A glutamate on a helix of the bacterial ribosomal protein S18 acetylase RimI-like enzyme lies at the centre of the site considered here, where loops from both chains of an antibody Fv converge on it. All structures and rankings below are computed, and none has been tested by experiment.

The target sequence is: METLRELLIEDYEQCMELWGNTEGMALSDADSKESIYRYLVRNPGMSFVATEGDRVIGTILCGHDGRRGYIYHVAVDTAYRGRAIGQKLAKAGLDKLREEGIAKCHIMVIEENEIGNYFWAKSGWSRRDGILLYSSNT

The starting Fv is: VH: QVQLVQSGAEVKKPGASVKVSCKASGYTFTFGLMHWVRQAPGQGLEWMGRIIPLAGMTKYAPRLQDRVTMTRDTSTSTVYMELSSLRSEDTAVYYCARFNRNSGLKPYWGQGTTVTVSS VL: DVVMTQSPLSLPVTLGQPASISCKSSQSLQTRGGVNSLNWFQQRPGQSPRRLIYEASNLDSGVPDRFSGSGSGTDFTLKISRVEAEDVGVYYCMQDFEYPFTFGQGTRLEIK

The two are predicted to dock like this:
Amino acid sequence: METLRELLIEDYEQCMELWGNTEGMALSDADSKESIYRYLVRNPGMSFVATEGDRVIGTILCGHDGRRGYIYHVAVDTAYRGRAIGQKLAKAGLDKLREEGIAKCHIMVIEENEIGNYFWAKSGWSRRDGILLYSSNT
Amino acid sequence: QVQLVQSGAEVKKPGASVKVSCKASGYTFTFGLMHWVRQAPGQGLEWMGRIIPLAGMTKYAPRLQDRVTMTRDTSTSTVYMELSSLRSEDTAVYYCARFNRNSGLKPYWGQGTTVTVSS
Amino acid sequence: DVVMTQSPLSLPVTLGQPASISCKSSQSLQTRGGVNSLNWFQQRPGQSPRRLIYEASNLDSGVPDRFSGSGSGTDFTLKISRVEAEDVGVYYCMQDFEYPFTFGQGTRLEIK
């Protein structure tokens, strides 16, 4: 039976293995150990792992900018057929955002990620149209 | 199409080191895990370890961890396996393979690199 | 380390007849999610290995349906319903349940 607990920097190697094994997962320099540590320090207690014993089998990165919450890297090990692990992780993140006084959370999903888009729609999240995401390097 | 192309055969003396390369193409190099597996003549397959190309993180078979080093170069989409302090029992064909743990992602293997250790 | 034991190690088979290969692990390969972390590979003479079966019973893409896998926990079986000439080679089971990954000794399938 899986257990949900706070994601700690000590989980980094297992998280990276899980993310590397997850089709459709977009990884970048923001996923370096230093970058993840900085993220966790800025958003304490908001990110979670699902575990079986010592093995990480699911992840969620969750945080906010004081206005809106954001979720990244929701992943579940395909060997663990518990259909609700992803939903439990998302609920844990949303509960923490509510405790922080943040009423709305956003997720960015690659358009071609059929599994991810299905998961969020089935979980009752609303797709937003008419908004463009612009990016620039700093 | 996924393709893994390995460096050519090597002949080494005991005590030397060998470094085998594996160049990947046909997919995003930082996606997936790269494994090394060897096969001594007439014998079975032995898992040596793996590297996560995005992070450079490695895990090695305990029997080899004192002598094996795996690295990667993301700019050339290449992984490397170096085995030091070679012995005659290290004579084998060395394969790289991209495959993920507990996954239906089809594995792809390099063509193999023969390393012969003889005095 | 998980020890993988195959039997038989040599398997002469008449063309068109079934073949069966056993693989036993020194510990259970079944996750709490019910998945068995057991793979079957085929290595034809002079070639790199290729996977036939993952998670004990799932056929990889492009593998003929005369191959099938079964079993759970510690006992696993690869079956070929009707052996063809191109099936000659060595068959390995491999566990990806925990590091280090380990292979069985191999079963050499030959046409008699």
């Amino acid at each position: 039976m899986e257990t949900l607990r706070e994601l700690l920097i000590e989980d980094y190697e297992q998280c990276m293995e899980l993310w590397g094994n997850t089709e459709g997962m977009a990884l970048s320099d923001a996923d370096s150990k230093e970058s993840i540590y900085r993220y966790l320090v800025r958003n304490p207690g908001m990110s979670f792992v699902a575990t079986e014993g010592d093995r990480v089998i699911g992840t969620i990165l969750c945080g906010h900018d004081g206005r809106r919450g954001y979720i990244y890297h929701v992943a579940v090990d395909t060997a663990y057929r518990g259909r609700a692990i992803g939903q439990k992780l998302a609920k844990a993140g949303l509960d923490k955002l509510r405790e922080e006084g943040i009423a709305k959370c956003h997720i960015m999903v690659i358009e071609e990620n059929e599994i991810g888009n299905y998961f969020w729609a089935k979980s009752g999240w609303s797709r937003r149209d008419g908004i463009l995401l612009y990016s620039s390097n700093t | 199409q996924v393709q893994l192309v390995q460096s050519g055969a090597e002949v080494k003396k005991p005590g030397a080191s060998v470094k085998v390369s594996c160049k990947a193409s046909g997919y995003t190099f930082t996606f997936g895990l790269m494994h090394w597996v060897r096969q001594a003549p007439g014998q079975g397959l032995e898992w040596m370890g793996r590297i996560i190309p995005l992070a450079g993180m490695t895990k090695y078979a305990p029997r080899l961890q004192d002598r094996v080093t795996m690295t990667r170069d993301t700019s050339t989409s290449t992984v490397y396996m170096e085995l030091s302090s070679l012995r005659s029992e290290d004579t084998a064909v060395y394969y790289c393979a991209r495959f993920n743990r507990n996954s239906g992602l089809k594995p792809y293997w390099g063509q193999g690199t023969t390393v012969t250790v003889s005095s | 380390d998980v020890v993988m034991t195959q039997s038989p190690l040599s398997l002469p088979v008449t063309l068109g007849q079934p073949a069966s290969i056993s693989c036993k692990s020194s510990q259970s390969l079944q996750t709490r999610g019910g998945v068995n972390s057991l793979n079957w590979f085929q290595q034809r003479p002079g070639q790199s290995p290729r996977r036939l079966i993952y998670e004990a019973s799932n056929l990889d893409s492009g593998v003929p349906d005369r191959f099938s896998g079964s079993g759970s926990g510690t006992d696993f079986t690869l079956k070929i319903s009707r052996v063809e000439a191109e099936d000659v080679g060595v068959y390995y089971c491999m566990q990806d349940f925990e590091y280090p990954f380990t292979f069985g000794q191999g079963t050499r399938l030959e046409i008699k």

Numbering is sequential along each chain and follows no antibody scheme. Binder residues carry the prefix VH or VL, and unprefixed residues belong to the target. In the starting model the glutamate, Glu17, forms salt bridges with VH Arg50 and VH Arg101 and a hydrogen bond with VL Tyr99. CDR-H2 covers the neighbouring Met16, while CDR-L1 reaches Glu52 and Ala79. Each trial modifies the template, the best-ranked design so far, and is judged against it.

The first trial changes VH Arg50 to Asn in CDR-H2, and the variant ranks worse. The arginine pairs with Glu13 and Glu17 on the helix, whereas the asparagine cannot be placed reliably. A short, neutral amide probably lacks both the reach and the charge for this acidic surface.

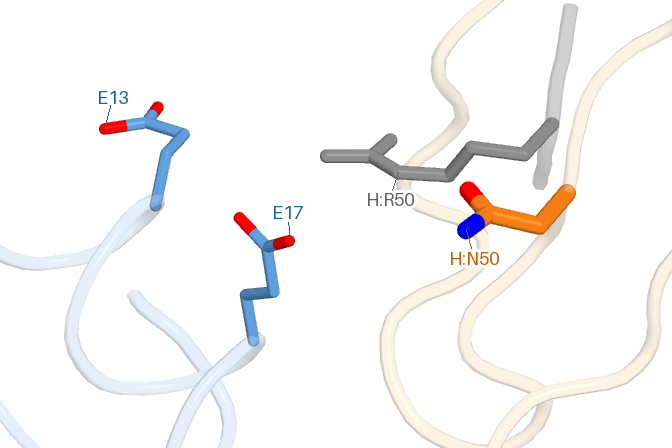
VH Arg50 to Asn beside Glu13 and Glu17, with the old side chain in gray, the new one in orange and target residues in blue. These views use one predicted model apiece and draw its polar contacts as dashes; the description keeps to bonds found in a majority of the models.

Substituting VH Ile52 to His in the same loop also scores below the template. The isoleucine rests against Met16 and Glu17. The position of the histidine is uncertain, so it can only be inferred that a polar ring fits here less well than a branched hydrocarbon.

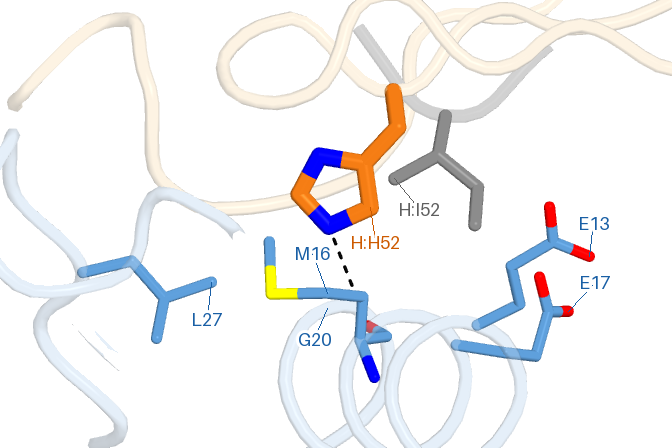
VH Ile52 to His, with Glu13, Met16, Glu17, Gly20 and Leu27 of the target.

With VH Phe31 to Asn in CDR-H1, the modelled interaction gets much stronger. The phenylalanine lies against Thr22 and Glu23, while the asparagine hydrogen-bonds to the backbone of Leu27, as VH Thr30 now does too. VH Leu33 shifts from Glu17 to Gly20 and Asn21, VH Gly32 loses its backbone bond to Gly20, and VH Arg50 releases Glu13. A small polar residue seems to let CDR-H1 settle against the target loop, outweighing these losses. The variant becomes the template.

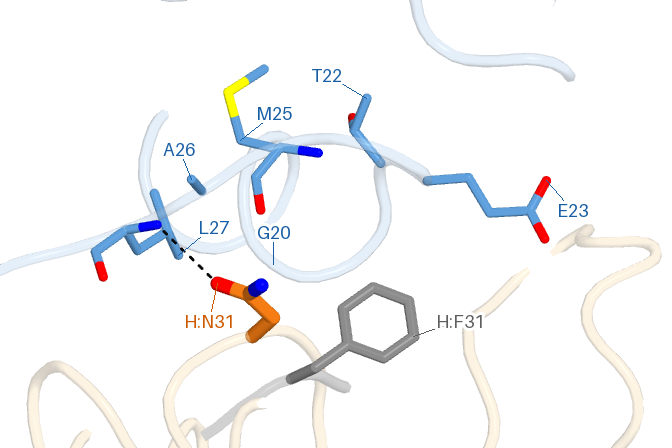
VH Phe31 to Asn near target residues including Thr22, Glu23 and Leu27.

In CDR-H3, VH Arg101 to Val leaves the ranking about level, and is not kept. Both residues bond to Asn21 through their backbone. Valine removes a positive charge near Arg55 and adds contact with Asn21, while VH Asn100 gains a bond to the Gly20 backbone. These contacts do not explain the lack of benefit.

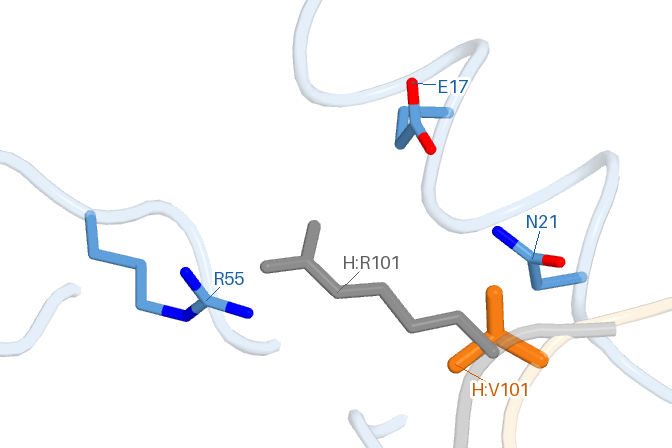
VH Arg101 to Val, with the target's Glu17, Asn21 and Arg55.

Changing VH Met57 to Leu in CDR-H2 is predicted to improve binding. Leucine keeps the contacts with Glu13 and Met16 and adds Tyr12, which VH Ala55 also meets, and VH Asn100 bonds to the Gly20 backbone. The less flexible side chain may seat the loop more snugly on the helix. This substitution is carried forward.

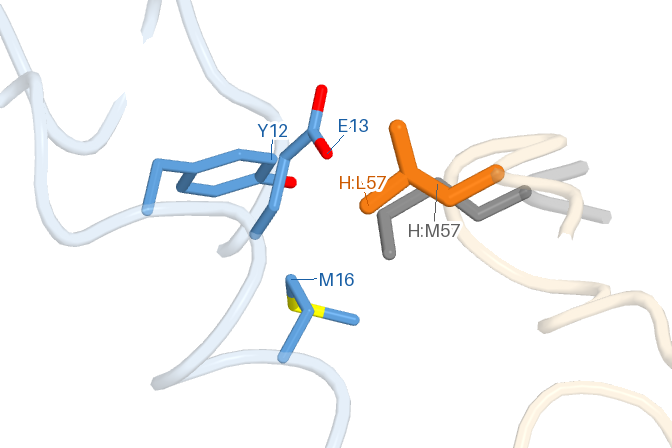
VH Met57 to Leu beside Tyr12, Glu13 and Met16 of the target.

The next trial, VH Leu33 to Asn in CDR-H1, scores far below the new template. Leucine covers Gly20 and Asn21, and the asparagine has no well-defined placement. Since glycine has no side chain, it leaves a shallow patch on the helix that plausibly favors a nonpolar cover.

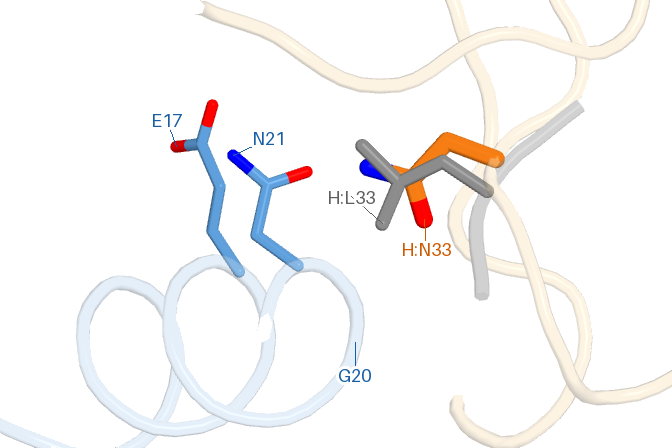
VH Leu33 to Asn, with the target's Glu17, Gly20 and Asn21.

When VH Gly32 to Glu in CDR-H1 is paired with VH Leu54 to His in CDR-H2, the design ranks much worse. VH position 32 only grazes Gly20 in either form. The histidine retains the leucine's contacts with Met16, Leu27 and Asp31 and trades packing against Ser28 for a bond to its backbone, but VH Thr30 loses its bond to Leu27. Either substitution could be responsible.

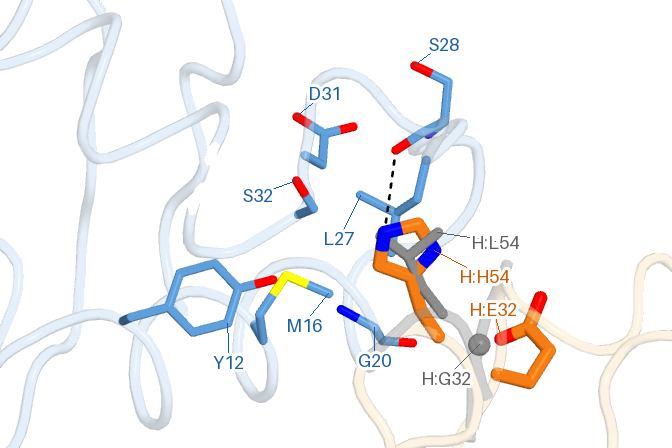
VH Gly32 to Glu and VH Leu54 to His, with target residues including Met16, Gly20, Leu27 and Ser28.

VH Phe99 to Tyr in CDR-H3 scores about the same as the template, which is retained. The phenylalanine makes no persistent contact with the target and the tyrosine merely brushes Asn21, so the added hydroxyl appears to have little to do.

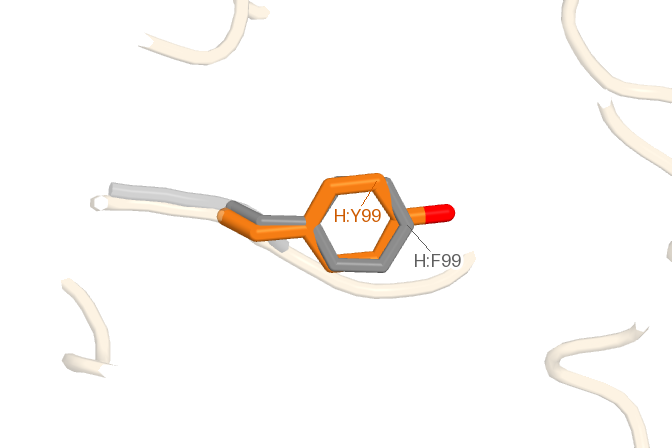
VH Phe99 to Tyr, with no target residue near enough to be drawn.

The substitution VH Arg50 to Gly is predicted to impair binding severely. The salt bridge to Glu17 disappears with nothing in its place, and the contact of VH Leu57 with Tyr12 and the bond from VH Asn100 to Gly20 go with it. Together with the asparagine variant, this suggests that the position needs a long, positively charged side chain.

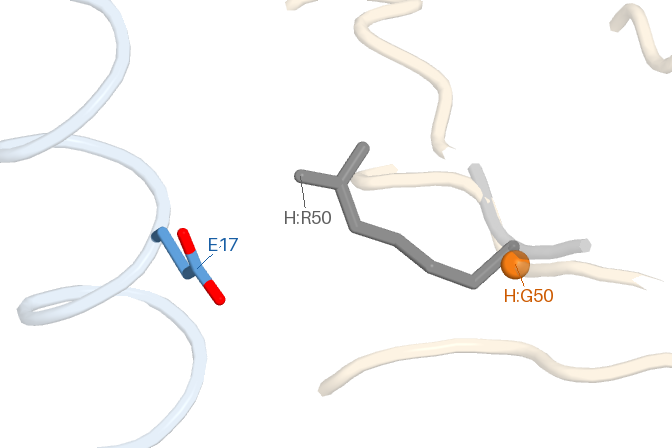
VH Arg50 to Gly opposite the target's Glu17.

In CDR-L1, VL Thr31 to Ser combined with VL Arg32 to Ser scores above the template. VL Ser31 keeps the threonine's bond to the Ala79 backbone and its contact with Tyr80, though it no longer leans on Ala79. VL Ser32 exchanges the arginine's salt bridge to Glu52, and its packing against Glu52 and Tyr80, for hydrogen bonds to Glu52 and Arg83. A hydroxyl, able to donate and accept, may suit this patch of mixed charge, although neither substitution is tested alone. Both enter the template.

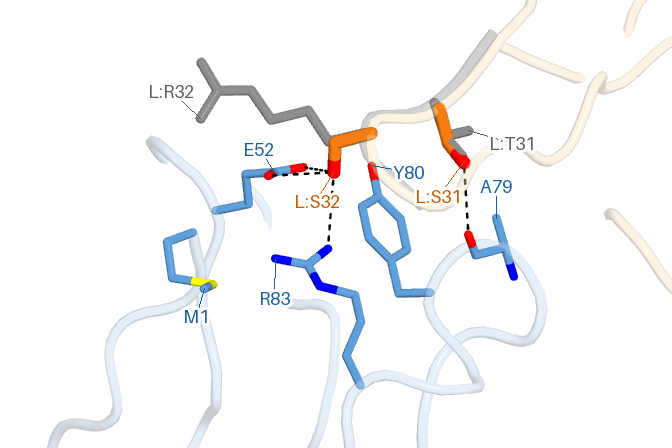
VL Thr31 to Ser and VL Arg32 to Ser, with the target's Glu52, Ala79, Tyr80 and Arg83.

With VH Leu54 to Glu and VH Asn100 to Gln, in CDR-H2 and CDR-H3, the modelled interaction gets much weaker. The glutamate bonds to the Asp29 backbone but loses contact with Asp31, and the glutamine stays on Asn21 while bonding to the Gly20 backbone. Meanwhile VH Thr30 parts from Leu27 and VH Ala55 from Tyr12. An acid placed near aspartates may be unfavorable, but the paired substitutions cannot be separated.

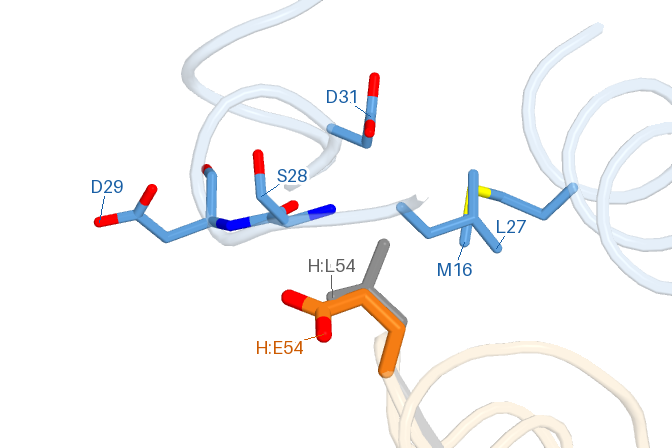
VH Leu54 to Glu among the target's Met16, Leu27, Ser28, Asp29 and Asp31.

A trial joining VH Leu33 to His with VH Phe99 to Asn ranks far worse. The histidine hydrogen-bonds to Asn21 and the Glu17 backbone, while the asparagine scarcely reaches Asn21. VH Arg101 switches its salt bridge from Glu17 to Asp77, VL Glu55 gains a bond to Thr78, and VH Leu54 loses Leu27. The new polar contacts apparently fail to repay this rearrangement, which cannot be assigned to one substitution.

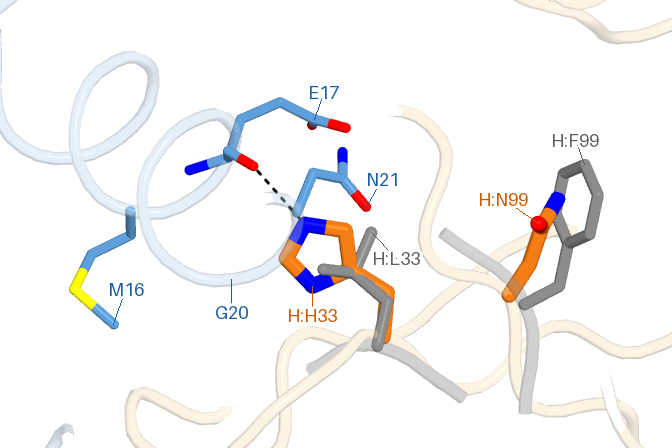
VH Leu33 to His and VH Phe99 to Asn, with the target's Met16, Glu17, Gly20 and Asn21.

In CDR-L3, VL Phe97 to Gln leaves predicted binding essentially unchanged, and is not adopted. The ring only skims Arg55 and the glutamine finds no lasting partner, consistent with a peripheral position.

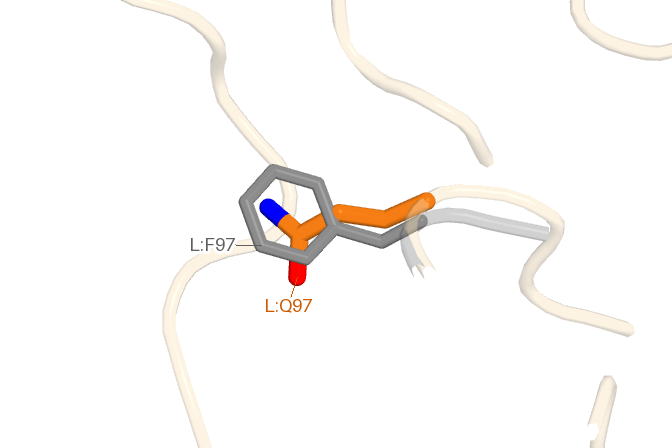
VL Phe97 to Gln, with no target residue within drawing distance.

VH Ala55 to Phe in CDR-H2 ranks worse. Alanine fits against Tyr12 and Met16, whereas the ring keeps Met16 but leaves Tyr12 for Asp29, Asp31 and Ser32. Although the VL Phe97 backbone gains a bond to Arg55, VH Thr30 and VH Asn31 lose theirs to Leu27, and VH Ile52 loses Glu17. The extra bulk probably displaces the neighbouring contacts.

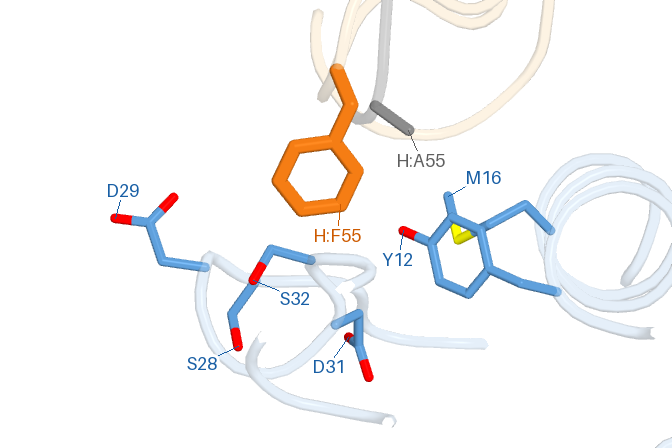
VH Ala55 to Phe, with target residues including Tyr12, Met16, Asp29 and Asp31.

At the same position, VH Ala55 to Val likewise scores below the template. Valine holds only Met16, the bonds from VH Thr30 and VH Asn31 to Leu27 again vanish, and VH Leu54 loses Asp31. Even a modest increase in size appears to be too much here.

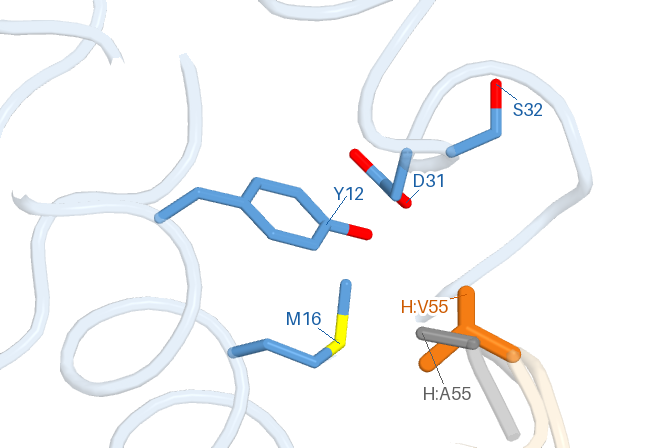
VH Ala55 to Val beside the target's Tyr12, Met16, Asp31 and Ser32.

VH Leu33 to Tyr is predicted to impair binding greatly. Tyrosine still covers Gly20 and Asn21, and it also contacts Glu17 and bonds to its backbone, so the contacts alone do not account for the result. Taken with the asparagine and histidine variants, it suggests a preference for the size and aliphatic character of leucine.

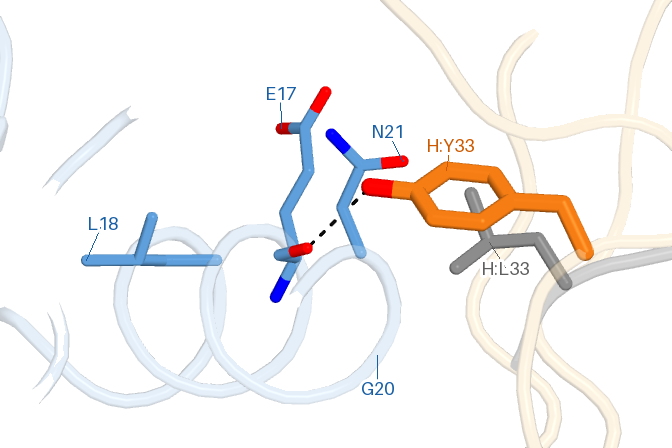
VH Leu33 to Tyr, with the target's Glu17, Leu18, Gly20 and Asn21.

The best design of the series carries VH Phe31 to Asn, VH Met57 to Leu, VL Thr31 to Ser and VL Arg32 to Ser. It ranks far better than the start, and its interface is predicted with confidence.

Its sequence is: VH: QVQLVQSGAEVKKPGASVKVSCKASGYTFTNGLMHWVRQAPGQGLEWMGRIIPLAGLTKYAPRLQDRVTMTRDTSTSTVYMELSSLRSEDTAVYYCARFNRNSGLKPYWGQGTTVTVSS VL: DVVMTQSPLSLPVTLGQPASISCKSSQSLQSSGGVNSLNWFQQRPGQSPRRLIYEASNLDSGVPDRFSGSGSGTDFTLKISRVEAEDVGVYYCMQDFEYPFTFGQGTRLEIK

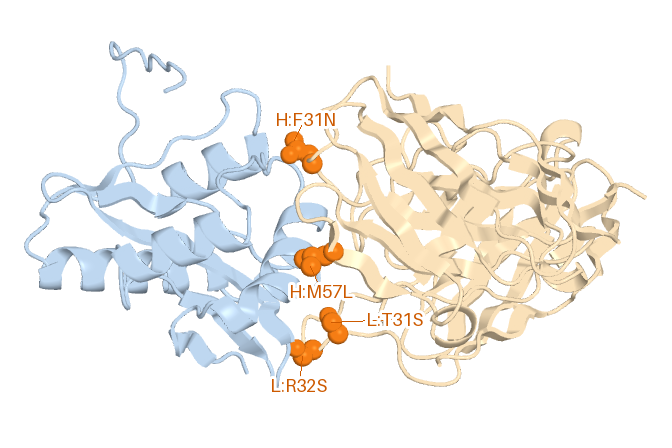
The whole final complex, with the target in pale blue, the binder in pale orange and side chains that differ from the start as orange spheres.

Against this target, the predictions favor a binder that meets Glu17 with a positive charge at VH Arg50, accompanied by VL Tyr99 and VH Arg101, although valine serves about as well as the latter in an earlier template. Along the helix they favor aliphatic side chains: VH Leu33 over Gly20 and Asn21, and VH Ile52, VH Leu54, VH Ala55 and VH Leu57 around Met16. On the flanks they favor small hydrogen-bonding residues, with VH Thr30 and VH Asn31 at the Leu27 backbone, and VL Ser31 and VL Ser32, as a pair, at Ala79, Tyr80, Glu52 and Arg83.

The predictions disfavor short neutral residues at VH position 50, polar or aromatic ones at VH position 33, phenylalanine at VH position 31, histidine at VH position 52 and added bulk at VH position 55. Polar replacements for VH Leu54 are also suspect, though seen only in paired substitutions. Additional hydrogen bonds do not by themselves raise the ranking, and several variants that gain them while disturbing the contacts at Glu17 or Leu27 rank well below their template.